A tryptophan on one of the target's helices lies amid the binding site, with a phenylalanine further along the helix and a patch of leucines nearby. The target is a reverse transcriptase zinc-binding domain-containing protein from Brachypodium distachyon, and the binder is a nanobody of 122 residues.

The target sequence: MFRRRQYTINSSWDCVLCPDGKEETLDHLFFDCLFSRHCWTSLGIAWDMNLPLFDRLRQVSTSWRGGLFWETFILAAWSLWQTRNAKIFENKAPALGHWKARLKTDLALLAFRSQKEEFKSKLAIILAAL

The starting nanobody: EVQLQASGGGFVQPGGSLRLSCAASGATLSTYRSGWFRQAPGKEREFVSAIDGGFRETHYYADSVKGRFTISRDNSKNTVYLQMNSLRAEDTATYYCAWGYLFSPPGEFDYWGQGTQVTVSS

Predicted structure:
Amino acid sequence: MFRRRQYTINSSWDCVLCPDGKEETLDHLFFDCLFSRHCWTSLGIAWDMNLPLFDRLRQVSTSWRGGLFWETFILAAWSLWQTRNAKIFENKAPALGHWKARLKTDLALLAFRSQKEEFKSKLAIILAAL
Amino acid sequence: EVQLQASGGGFVQPGGSLRLSCAASGATLSTYRSGWFRQAPGKEREFVSAIDGGFRETHYYADSVKGRFTISRDNSKNTVYLQMNSLRAEDTATYYCAWGYLFSPPGEFDYWGQGTQVTVSS
């Protein structure tokens, strides 16, 4: 399947989350961008960028304590995506506090929607550490 | 193949309201990012509003329309809407709806409608 780009809002292909002038790729945006690395560091995560994507994720997941790594990872990555979209669409500067606030909101929503008490208690621990 | 039909444009007085619709075929709305853009004669196409799906729905607005325009969607009708209130002469343009895959390259919209004319005049 082929998709053709019709229009981009951003006049540049550069990552909007950091000042480095590097092209936005999925690897850069989610893992290697200076801003993104600050966000991951606040969760105690440092990515080995020498590993392919899934090996990189597996390495951190096996050392992760307390459970819910995959849920936390996907919502943290989603918050990076939302931070990027807010910059592109509304010119809001990336900020760690805003990324963290979105992550906390989404984790709280996940906990609210869950029927499992074990799941909720694990999420409460994660939320308290943010 | 995704096909988009924008409608609801027309002539309106300053301060008036219009509601634009963008119906899609060939795709399910919930797996896409949708947006509205506009282009006045002699000007470049500019961003108006977007609605982003995923875990929690998020709305974006250009500064020039924030507070006056509201984007929404109805998944059962596979349709995205733009409610335009307090219209001004500078809102006069052809309005285009656009859909993009949620995780396509950043800032891209892959499918575009033909446009609907909005004219705000005394």
């Amino acid at each position: 399947m082929f998709r053709r780009r019709q229009y981009t809002i951003n006049s540049s292909w550069d990552c909007v989350l950091c000042p480095d002038g590097k092209e936005e790729t999925l690897d850069h945006l989610f893992f290697d961008c200076l801003f993104s690395r600050h966000c991951w560091t606040s969760l105690g995560i440092a990515w080995d960028m020498n590993l392919p994507l899934f090996d990189r994720l597996r390495q951190v997941s096996t050392s992760w304590r307390g459970g819910l790594f995959w849920e936390t990872f996907i919502l943290a990555a989603w918050s990076l995506w939302q931070t990027r979209n807010a910059k592109i669409f509304e010119n809001k500067a990336p900020a760690l506090g805003h990324w963290k606030a979105r992550l906390k909101t989404d984790l709280a929503l996940l906990a609210f929607r869950s029927q499992k008490e074990e799941f909720k208690s694990k999420l409460a621990i994660i939320l308290a550490a943010l | 193949e995704v096909q988009l039909q924008a409608s609801g444009g027309g002539f309106v007085q300053p301060g008036g309201s219009l509601r634009l619709s963008c119906a899609a075929s060939g795709a399910t709305l919930s797996t896409y990012r949708s947006g509205w853009f506009r282009q006045a004669p002699g000007k470049e196409r500019e961003f108006v509003s977007a609605i982003d799906g995923g875990f929690r729905e998020t709305h974006y607005y250009a500064d020039s329309v924030k507070g006056r325009f509201t984007i929404s969607r109805d998944n059962s009708k596979n349709t995205v809407y733009l409610q335009m209130n307090s219209l001004r002469a500078e809102d006069t343009a052809t309005y285009y709806c656009a859909w993009g895959y949620l995780f396509s390259p950043p800032g891209e919209f892959d499918y575009w409608g033909q446009g609907t004319q909005v004219t705000v005049s005394s």

Every structure and outcome here is computed, and none is measured. Residues are numbered sequentially along each chain, without an antibody numbering scheme. Each mutant is made from, and compared with, the best design so far, called the parent sequence.

## Phenylalanine 109 to tyrosine

In the binder's CDR3 loop, Phe109 rests against the target's Phe89. How does a mutant with tyrosine here bind?

It is predicted to bind more weakly than the parent sequence, and no reliable model of the complex emerges. The added hydroxyl may be poorly accommodated in this nonpolar contact.

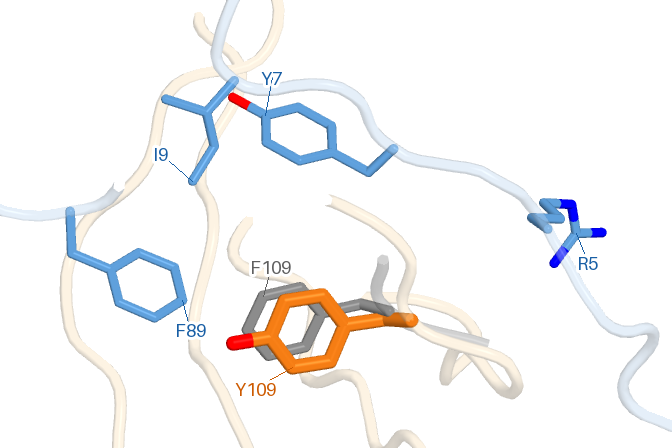
Phenylalanine 109 to tyrosine, with the old side chain gray, the new one orange, and target residues Arg5, Tyr7, Ile9 and Phe89 blue. In every panel, a dashed line is a polar contact in that particular model; the text goes by what most predictions agree on, which may be fewer bonds.

## Glutamate 108 to tyrosine

Glu108 in CDR3 forms a salt bridge with target Arg5 and touches Thr8. Is a mutant with tyrosine here worse at binding?

No, the predictions are comparable, and the parent sequence stays. The tyrosine finds no lasting partner, but binder Asp52 and Phe55 reach target Trp78, and binder Ser104 gains a backbone hydrogen bond to target Arg84. The salt bridge seems dispensable, or these gains offset it.

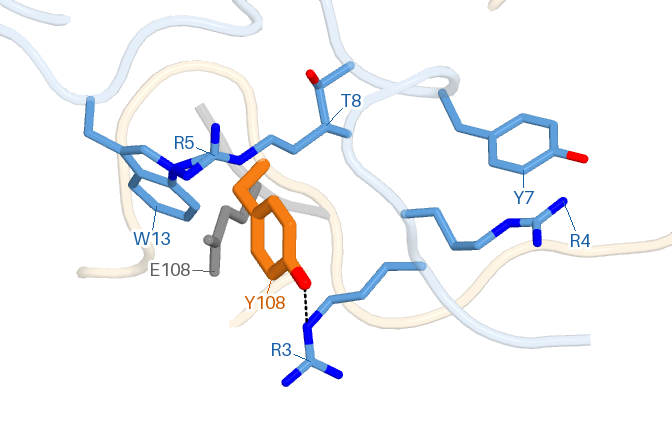
Glutamate 108 to tyrosine, near target Arg5, Tyr7, Thr8 and Trp13.

## Phenylalanine 55 to tyrosine

Phe55 in CDR2 lies against target Leu75, Asp106, Leu109 and Leu110. Is binding lower or higher with tyrosine in its place?

Lower, in the prediction, and the binder's placement becomes uncertain. Leucines offer a hydroxyl no hydrogen bonds, which may explain the preference for a plain ring.

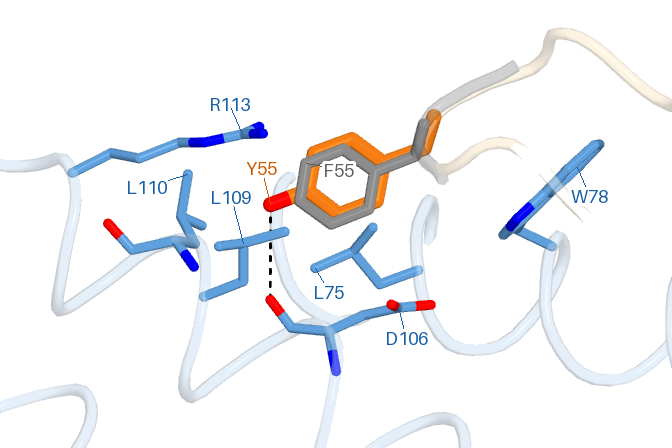
Phenylalanine 55 to tyrosine, among target Leu75, Asp106, Leu109 and Leu110.

## Arginine 56 to phenylalanine

Arg56 in CDR2 makes a salt bridge with target Asp106. What happens to binding when it becomes phenylalanine?

The mutant is predicted to bind far more weakly, with no dependable bound structure. A neutral ring cannot pair with the aspartate's charge, and that loss is the likely cause.

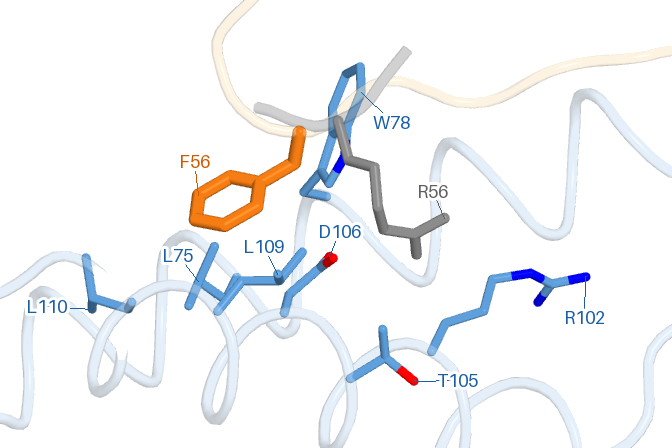
Arginine 56 to phenylalanine, near target Arg102, Thr105 and Asp106.

## Edits at 55, 101 and 103

This mutant combines phenylalanine 55 to serine, tyrosine 101 to phenylalanine and phenylalanine 103 to aspartate. Binder Phe55 covers the leucine patch; in CDR3, Tyr101 has no regular partner and Phe103 leans on target Trp78. Is the mutant worse at binding?

Yes, it is computed to be far worse, and it cannot be placed confidently. Trading two aromatic contacts for small polar groups is a plausible cause, though each edit's share is unknown.

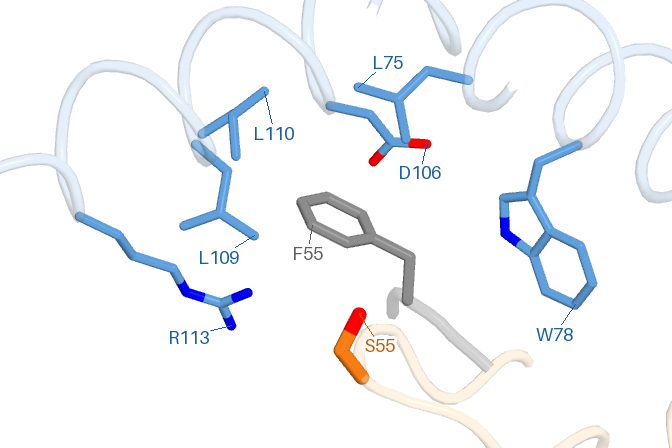
Phenylalanine 55 to serine, with the mutant laid onto the earlier pose beside target Leu75, Leu109 and Leu110.

## Phenylalanine 109 to glutamine

Binder Phe109 meets target Phe89 ring against ring. Does glutamine in its place lower or raise binding?

It lowers predicted binding greatly and leaves the new contacts unresolved. Together with the tyrosine mutant, this suggests that the position needs a nonpolar side chain.

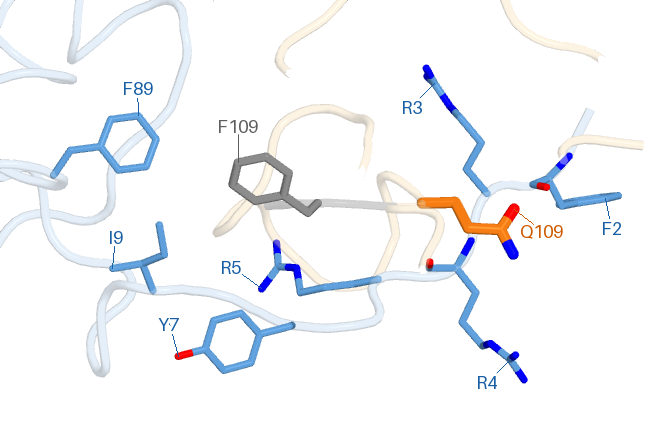
Phenylalanine 109 to glutamine, with the mutant overlaid on the earlier pose near target Tyr7, Ile9 and Phe89.

## Phenylalanine 103 to asparagine

Binder Phe103, which touches target Trp78, now changes alone. How does the asparagine mutant bind?

It is expected to bind far more weakly, and its position on the target is unclear. A small amide probably cannot replace the broad nonpolar face that a ring offers tryptophan. The starting design remains the parent sequence.

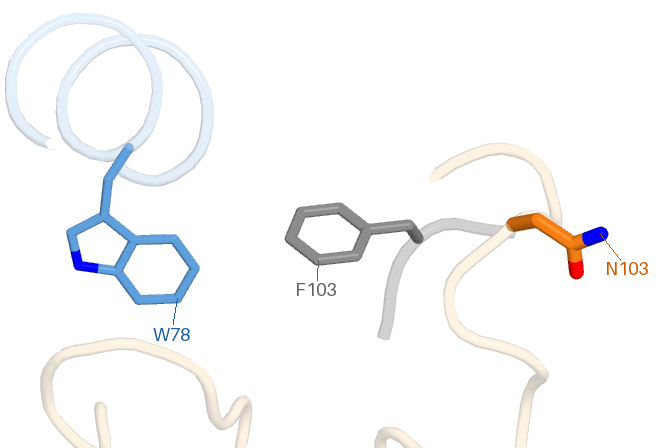
Phenylalanine 103 to asparagine, beside target Trp78.

## Proline 106 to glycine

Pro106 in CDR3 touches target Glu24, Trp81 and Arg84, with a backbone hydrogen bond to that arginine. Is a glycine mutant worse at binding?

No, it is predicted to be better, and it becomes the parent sequence. Gly106 makes a backbone hydrogen bond to target Glu24, while binder Arg33, Asp52 and Phe103 gain contacts with target Trp81, Trp78 and Phe30, respectively. Glycine's backbone freedom may let the loop settle into a better fit.

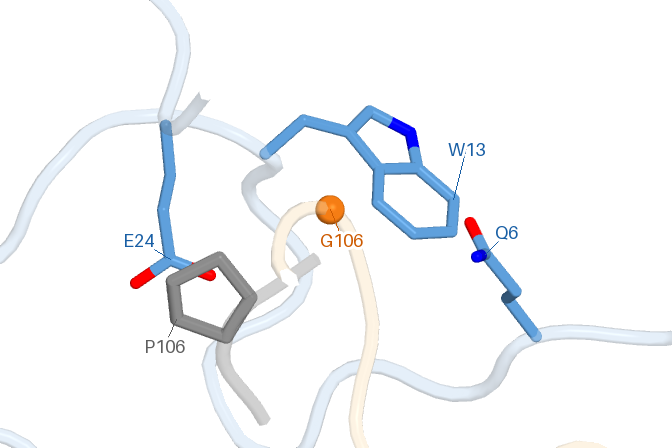
Proline 106 to glycine, with the old binder laid onto the new pose near target Gln6, Trp13 and Glu24.

## Edits at 54, 55 and 111

Here glycine 54 to glutamate joins phenylalanine 55 to tyrosine and tyrosine 111 to leucine. In CDR2, Gly54 grazes target Trp78, and Phe55 contacts target Leu75, Trp78, Asp106, Leu109 and Arg113. Tyr111 in CDR3 has no consistent contact. Is binding lower or higher afterward?

Much lower, by prediction, with no trustworthy structure to inspect. Tyrosine at 55 is unfavorable alone in the starting design, and glutamate may crowd the tryptophan, but their effects cannot be separated here.

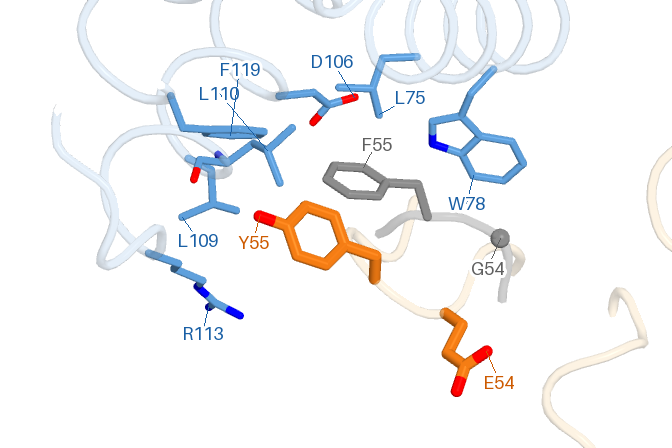
Phenylalanine 55 to tyrosine and glycine 54 to glutamate, near target Leu75, Trp78, Leu109 and Arg113.

## Edits at 31, 106 and 110

The edits are threonine 31 to valine, glycine 106 to arginine and aspartate 110 to leucine. Thr31 in CDR1 has no stable contact, while Gly106 and Asp110 in CDR3 make backbone hydrogen bonds to target Glu24 and Arg5, respectively. How does this mutant bind?

Its modelled binding is weaker. Val31 stays unengaged, Arg106 lies against target Thr8 and Trp13, and the new leucine meets target Gln6. Other contacts shift: binder Arg33 trades target Trp81 for Asn85 and Phe89, and binder Ala50 and Asp52 lose target Phe89 and Trp78. The loop may fit less well, but no single edit can be blamed.

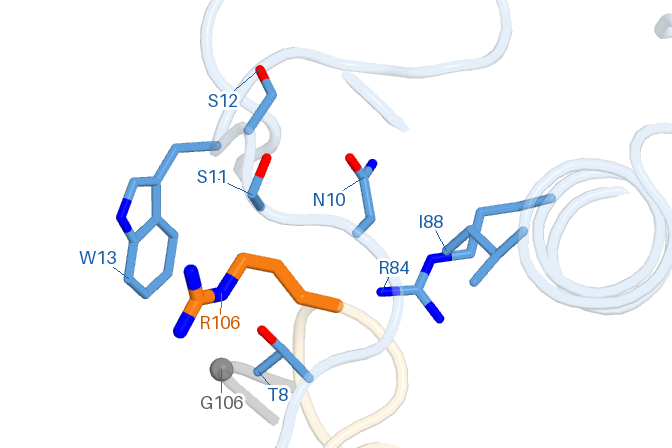
Glycine 106 to arginine, with the old binder overlaid on the new pose near target Thr8, Trp13 and Arg84.

## Aspartate 110 to serine

Binder Asp110 bonds to target Arg5, backbone to backbone. Does serine here make binding worse?

No, the two are predicted to be comparable, and the edit is not kept. Ser110 hydrogen-bonds to target Gln6. Binder Arg33 gains contacts while Asp52 and Gly107 lose some, so the changes may cancel.

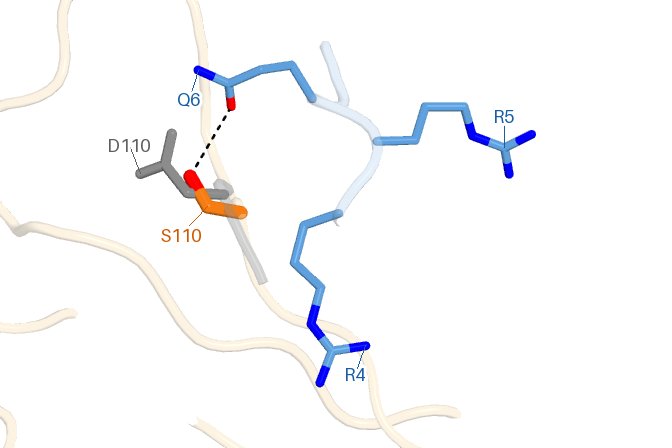
Aspartate 110 to serine, beside target Arg4, Arg5 and Gln6.

## Aspartate 110 to glutamine

The same binder aspartate, bonded to target Arg5, now becomes glutamine. Is binding lower or higher?

Lower, as computed. Gln110 keeps the backbone bond and touches target Arg4 and Gln6. Binder Asp52 loses target Trp78, and binder Gly107 loses its bond to target Arg84, but both losses also occur with serine, so the contacts do not explain the difference.

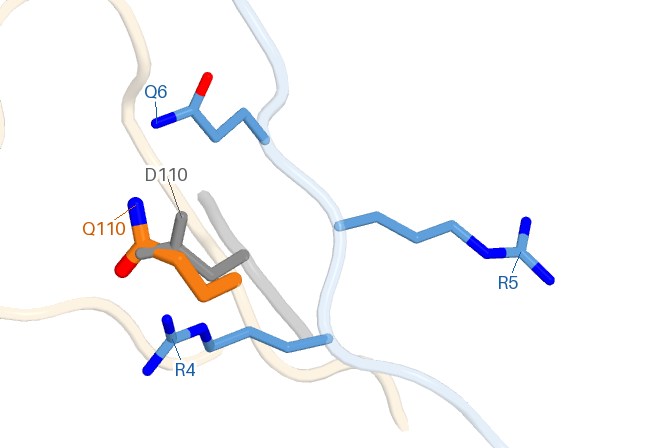
Aspartate 110 to glutamine, beside target Arg4, Arg5 and Gln6.

## Glutamate 108 to proline

In the current parent sequence, Glu108 touches target Tyr7, Ile9 and Ile88, shares a backbone hydrogen bond with Tyr7, and forms a salt bridge with Arg84. How does a proline mutant bind?

It is predicted to bind much as the parent sequence does, and is not carried forward. Pro108 sits against target Tyr7 and Trp13, while binder Phe47 loses target Ile9. Contact with aromatic rings may compensate for the lost polar bonds.

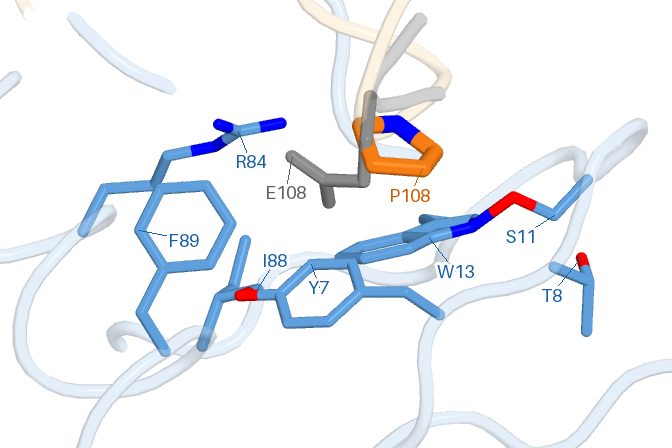
Glutamate 108 to proline, near target Tyr7, Trp13, Arg84 and Ile88.

## Edits at 102, 107 and 108

This CDR3 mutant combines leucine 102 to isoleucine, glycine 107 to proline and glutamate 108 to proline. Leu102 touches target Trp78, Gly107 has a backbone hydrogen bond to target Arg84, and Glu108 has the contacts just described. Is it worse at binding?

No, it is predicted to be better, and all three edits enter the parent sequence. Both prolines meet target Trp13, and Pro108 also reaches target Phe2 and Phe89. Ile102 has no firm contact in this model, and binder Gly106 gains a backbone bond to target Arg84. The prolines may stiffen the loop in a suitable shape, though only the edit at 108 is tested alone, with no clear effect.

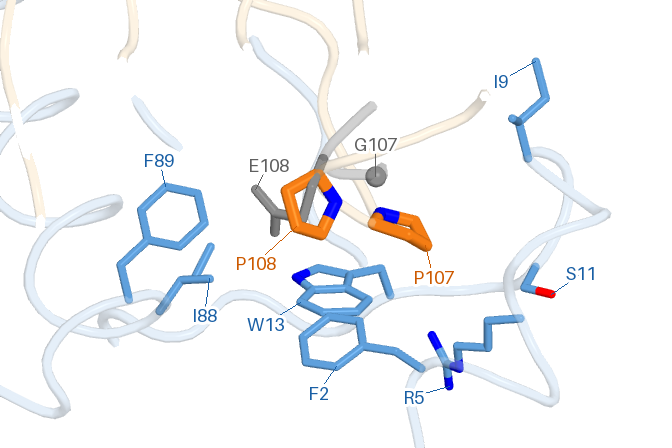
Glutamate 108 to proline and glycine 107 to proline, near target Phe2, Trp13 and Phe89.

## Arginine 56 to lysine

Binder Arg56 still pairs with target Asp106. Is binding lower or higher with lysine?

Predicted binding is lower, although Lys56 keeps the salt bridge and binder Thr58 gains a hydrogen bond to target Gln82. Charge alone seems insufficient; arginine's reach and broad hydrogen-bonding tip may suit the aspartate better.

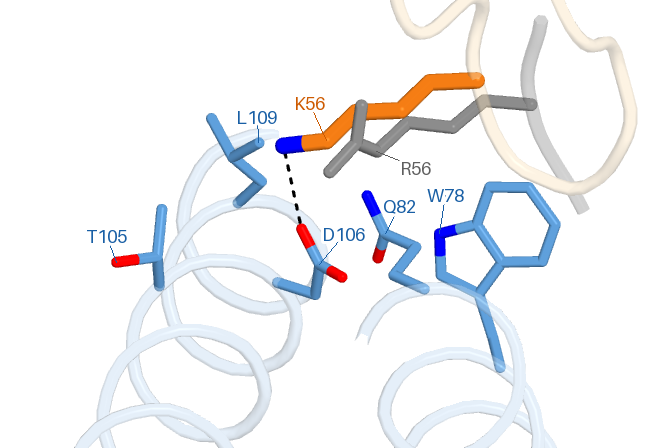
Arginine 56 to lysine, near target Trp78, Gln82 and Asp106.

## Arginine 33 to isoleucine

Arg33 in CDR1 sits close to the target's Arg84, which is also positive. How does a mutant with isoleucine here bind?

It is predicted to bind more tightly and becomes the parent sequence. Ile33 nestles against target Phe89. Binder Asp52, Thr58 and Phe103 regain target Trp78, Gln82 and Phe30, respectively, though binder Tyr60 loses a hydrogen bond to target Asn85. The edit probably both relieves charge repulsion and adds a nonpolar contact.

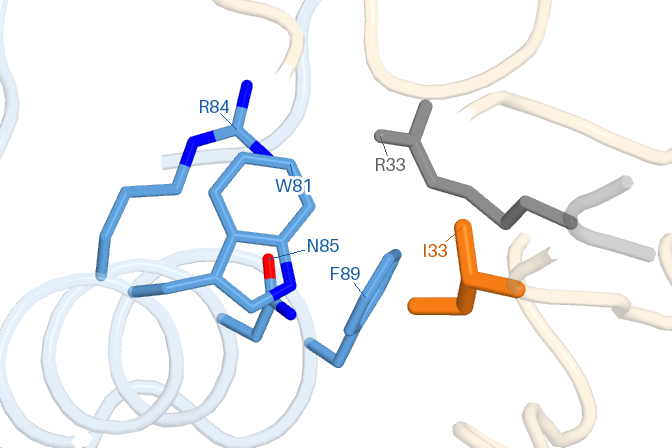
Arginine 33 to isoleucine, among target Trp81, Arg84, Asn85 and Phe89.

## Aspartate 110 to glutamine, revisited

In this parent sequence, binder Asp110 no longer holds a target contact. Is the glutamine mutant worse at binding?

No, the predictions are comparable, and aspartate stays. Gln110 is equally unengaged, which suggests that an edit's cost depends on how the surrounding loop sits.

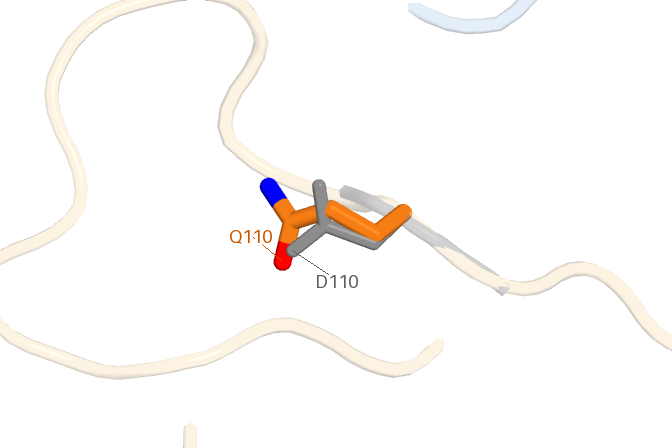
Aspartate 110 to glutamine, with no target residue close enough to draw.

## Serine 104 to arginine

Ser104 in CDR3 only brushes target Trp81 and Arg84. Is binding lower or higher with arginine?

Neither; predicted binding is essentially the same, and the edit is not kept. Arg104 makes equally slight contact, so its charge probably stays clear of the target's arginine.

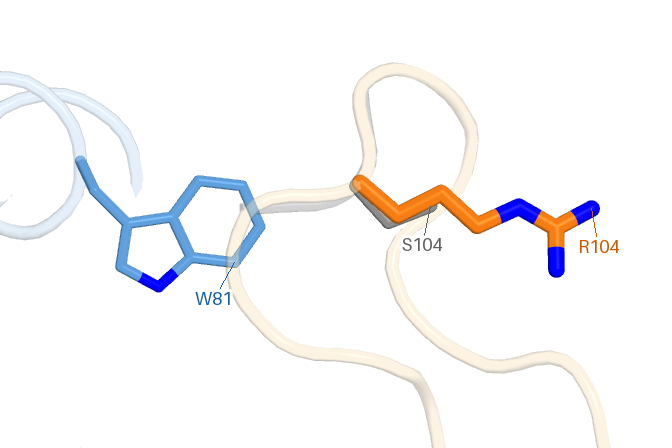
Serine 104 to arginine, beside target Trp81.

The best design overall is predicted to bind far better than the start. It carries arginine 33 to isoleucine, leucine 102 to isoleucine, proline 106 to glycine, glycine 107 to proline and glutamate 108 to proline.

Its sequence: EVQLQASGGGFVQPGGSLRLSCAASGATLSTYISGWFRQAPGKEREFVSAIDGGFRETHYYADSVKGRFTISRDNSKNTVYLQMNSLRAEDTATYYCAWGYIFSPGPPFDYWGQGTQVTVSS

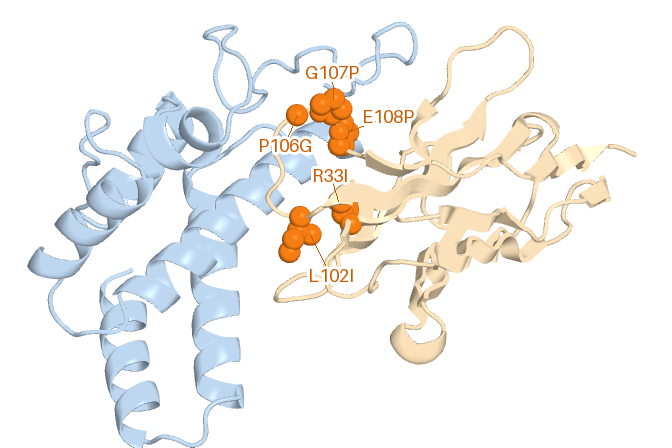
The whole final complex, with the target pale blue, the binder pale orange and the side chains that differ from the start as orange spheres.

Against this target, the predictions favor nonpolar cover for its aromatic residues and leucines. Binder Phe55 covers the leucine patch and target Trp78, while Phe103 and, in the final model, Ile102 meet target Trp78 and Trp81. Binder Ile33, Phe47, Ala50, Tyr60, Pro108 and Phe109 surround target Phe89. In CDR3, glycine at 106 is favored, as is the combination that places prolines at 107 and 108 against target Trp13.

Among polar contacts, the predictions favor arginine at binder position 56, opposite target Asp106, over lysine or phenylalanine. Binder Asp52, Thr58 and Tyr61 supply hydrogen bonds whose importance is untested, and the edits tried at 104 and 110 offer no gain. The predictions argue against polar replacements for the binder's phenylalanines at 55, 103 and 109, even tyrosine at 55 or 109, and against keeping an arginine at 33 beside the target's Arg84.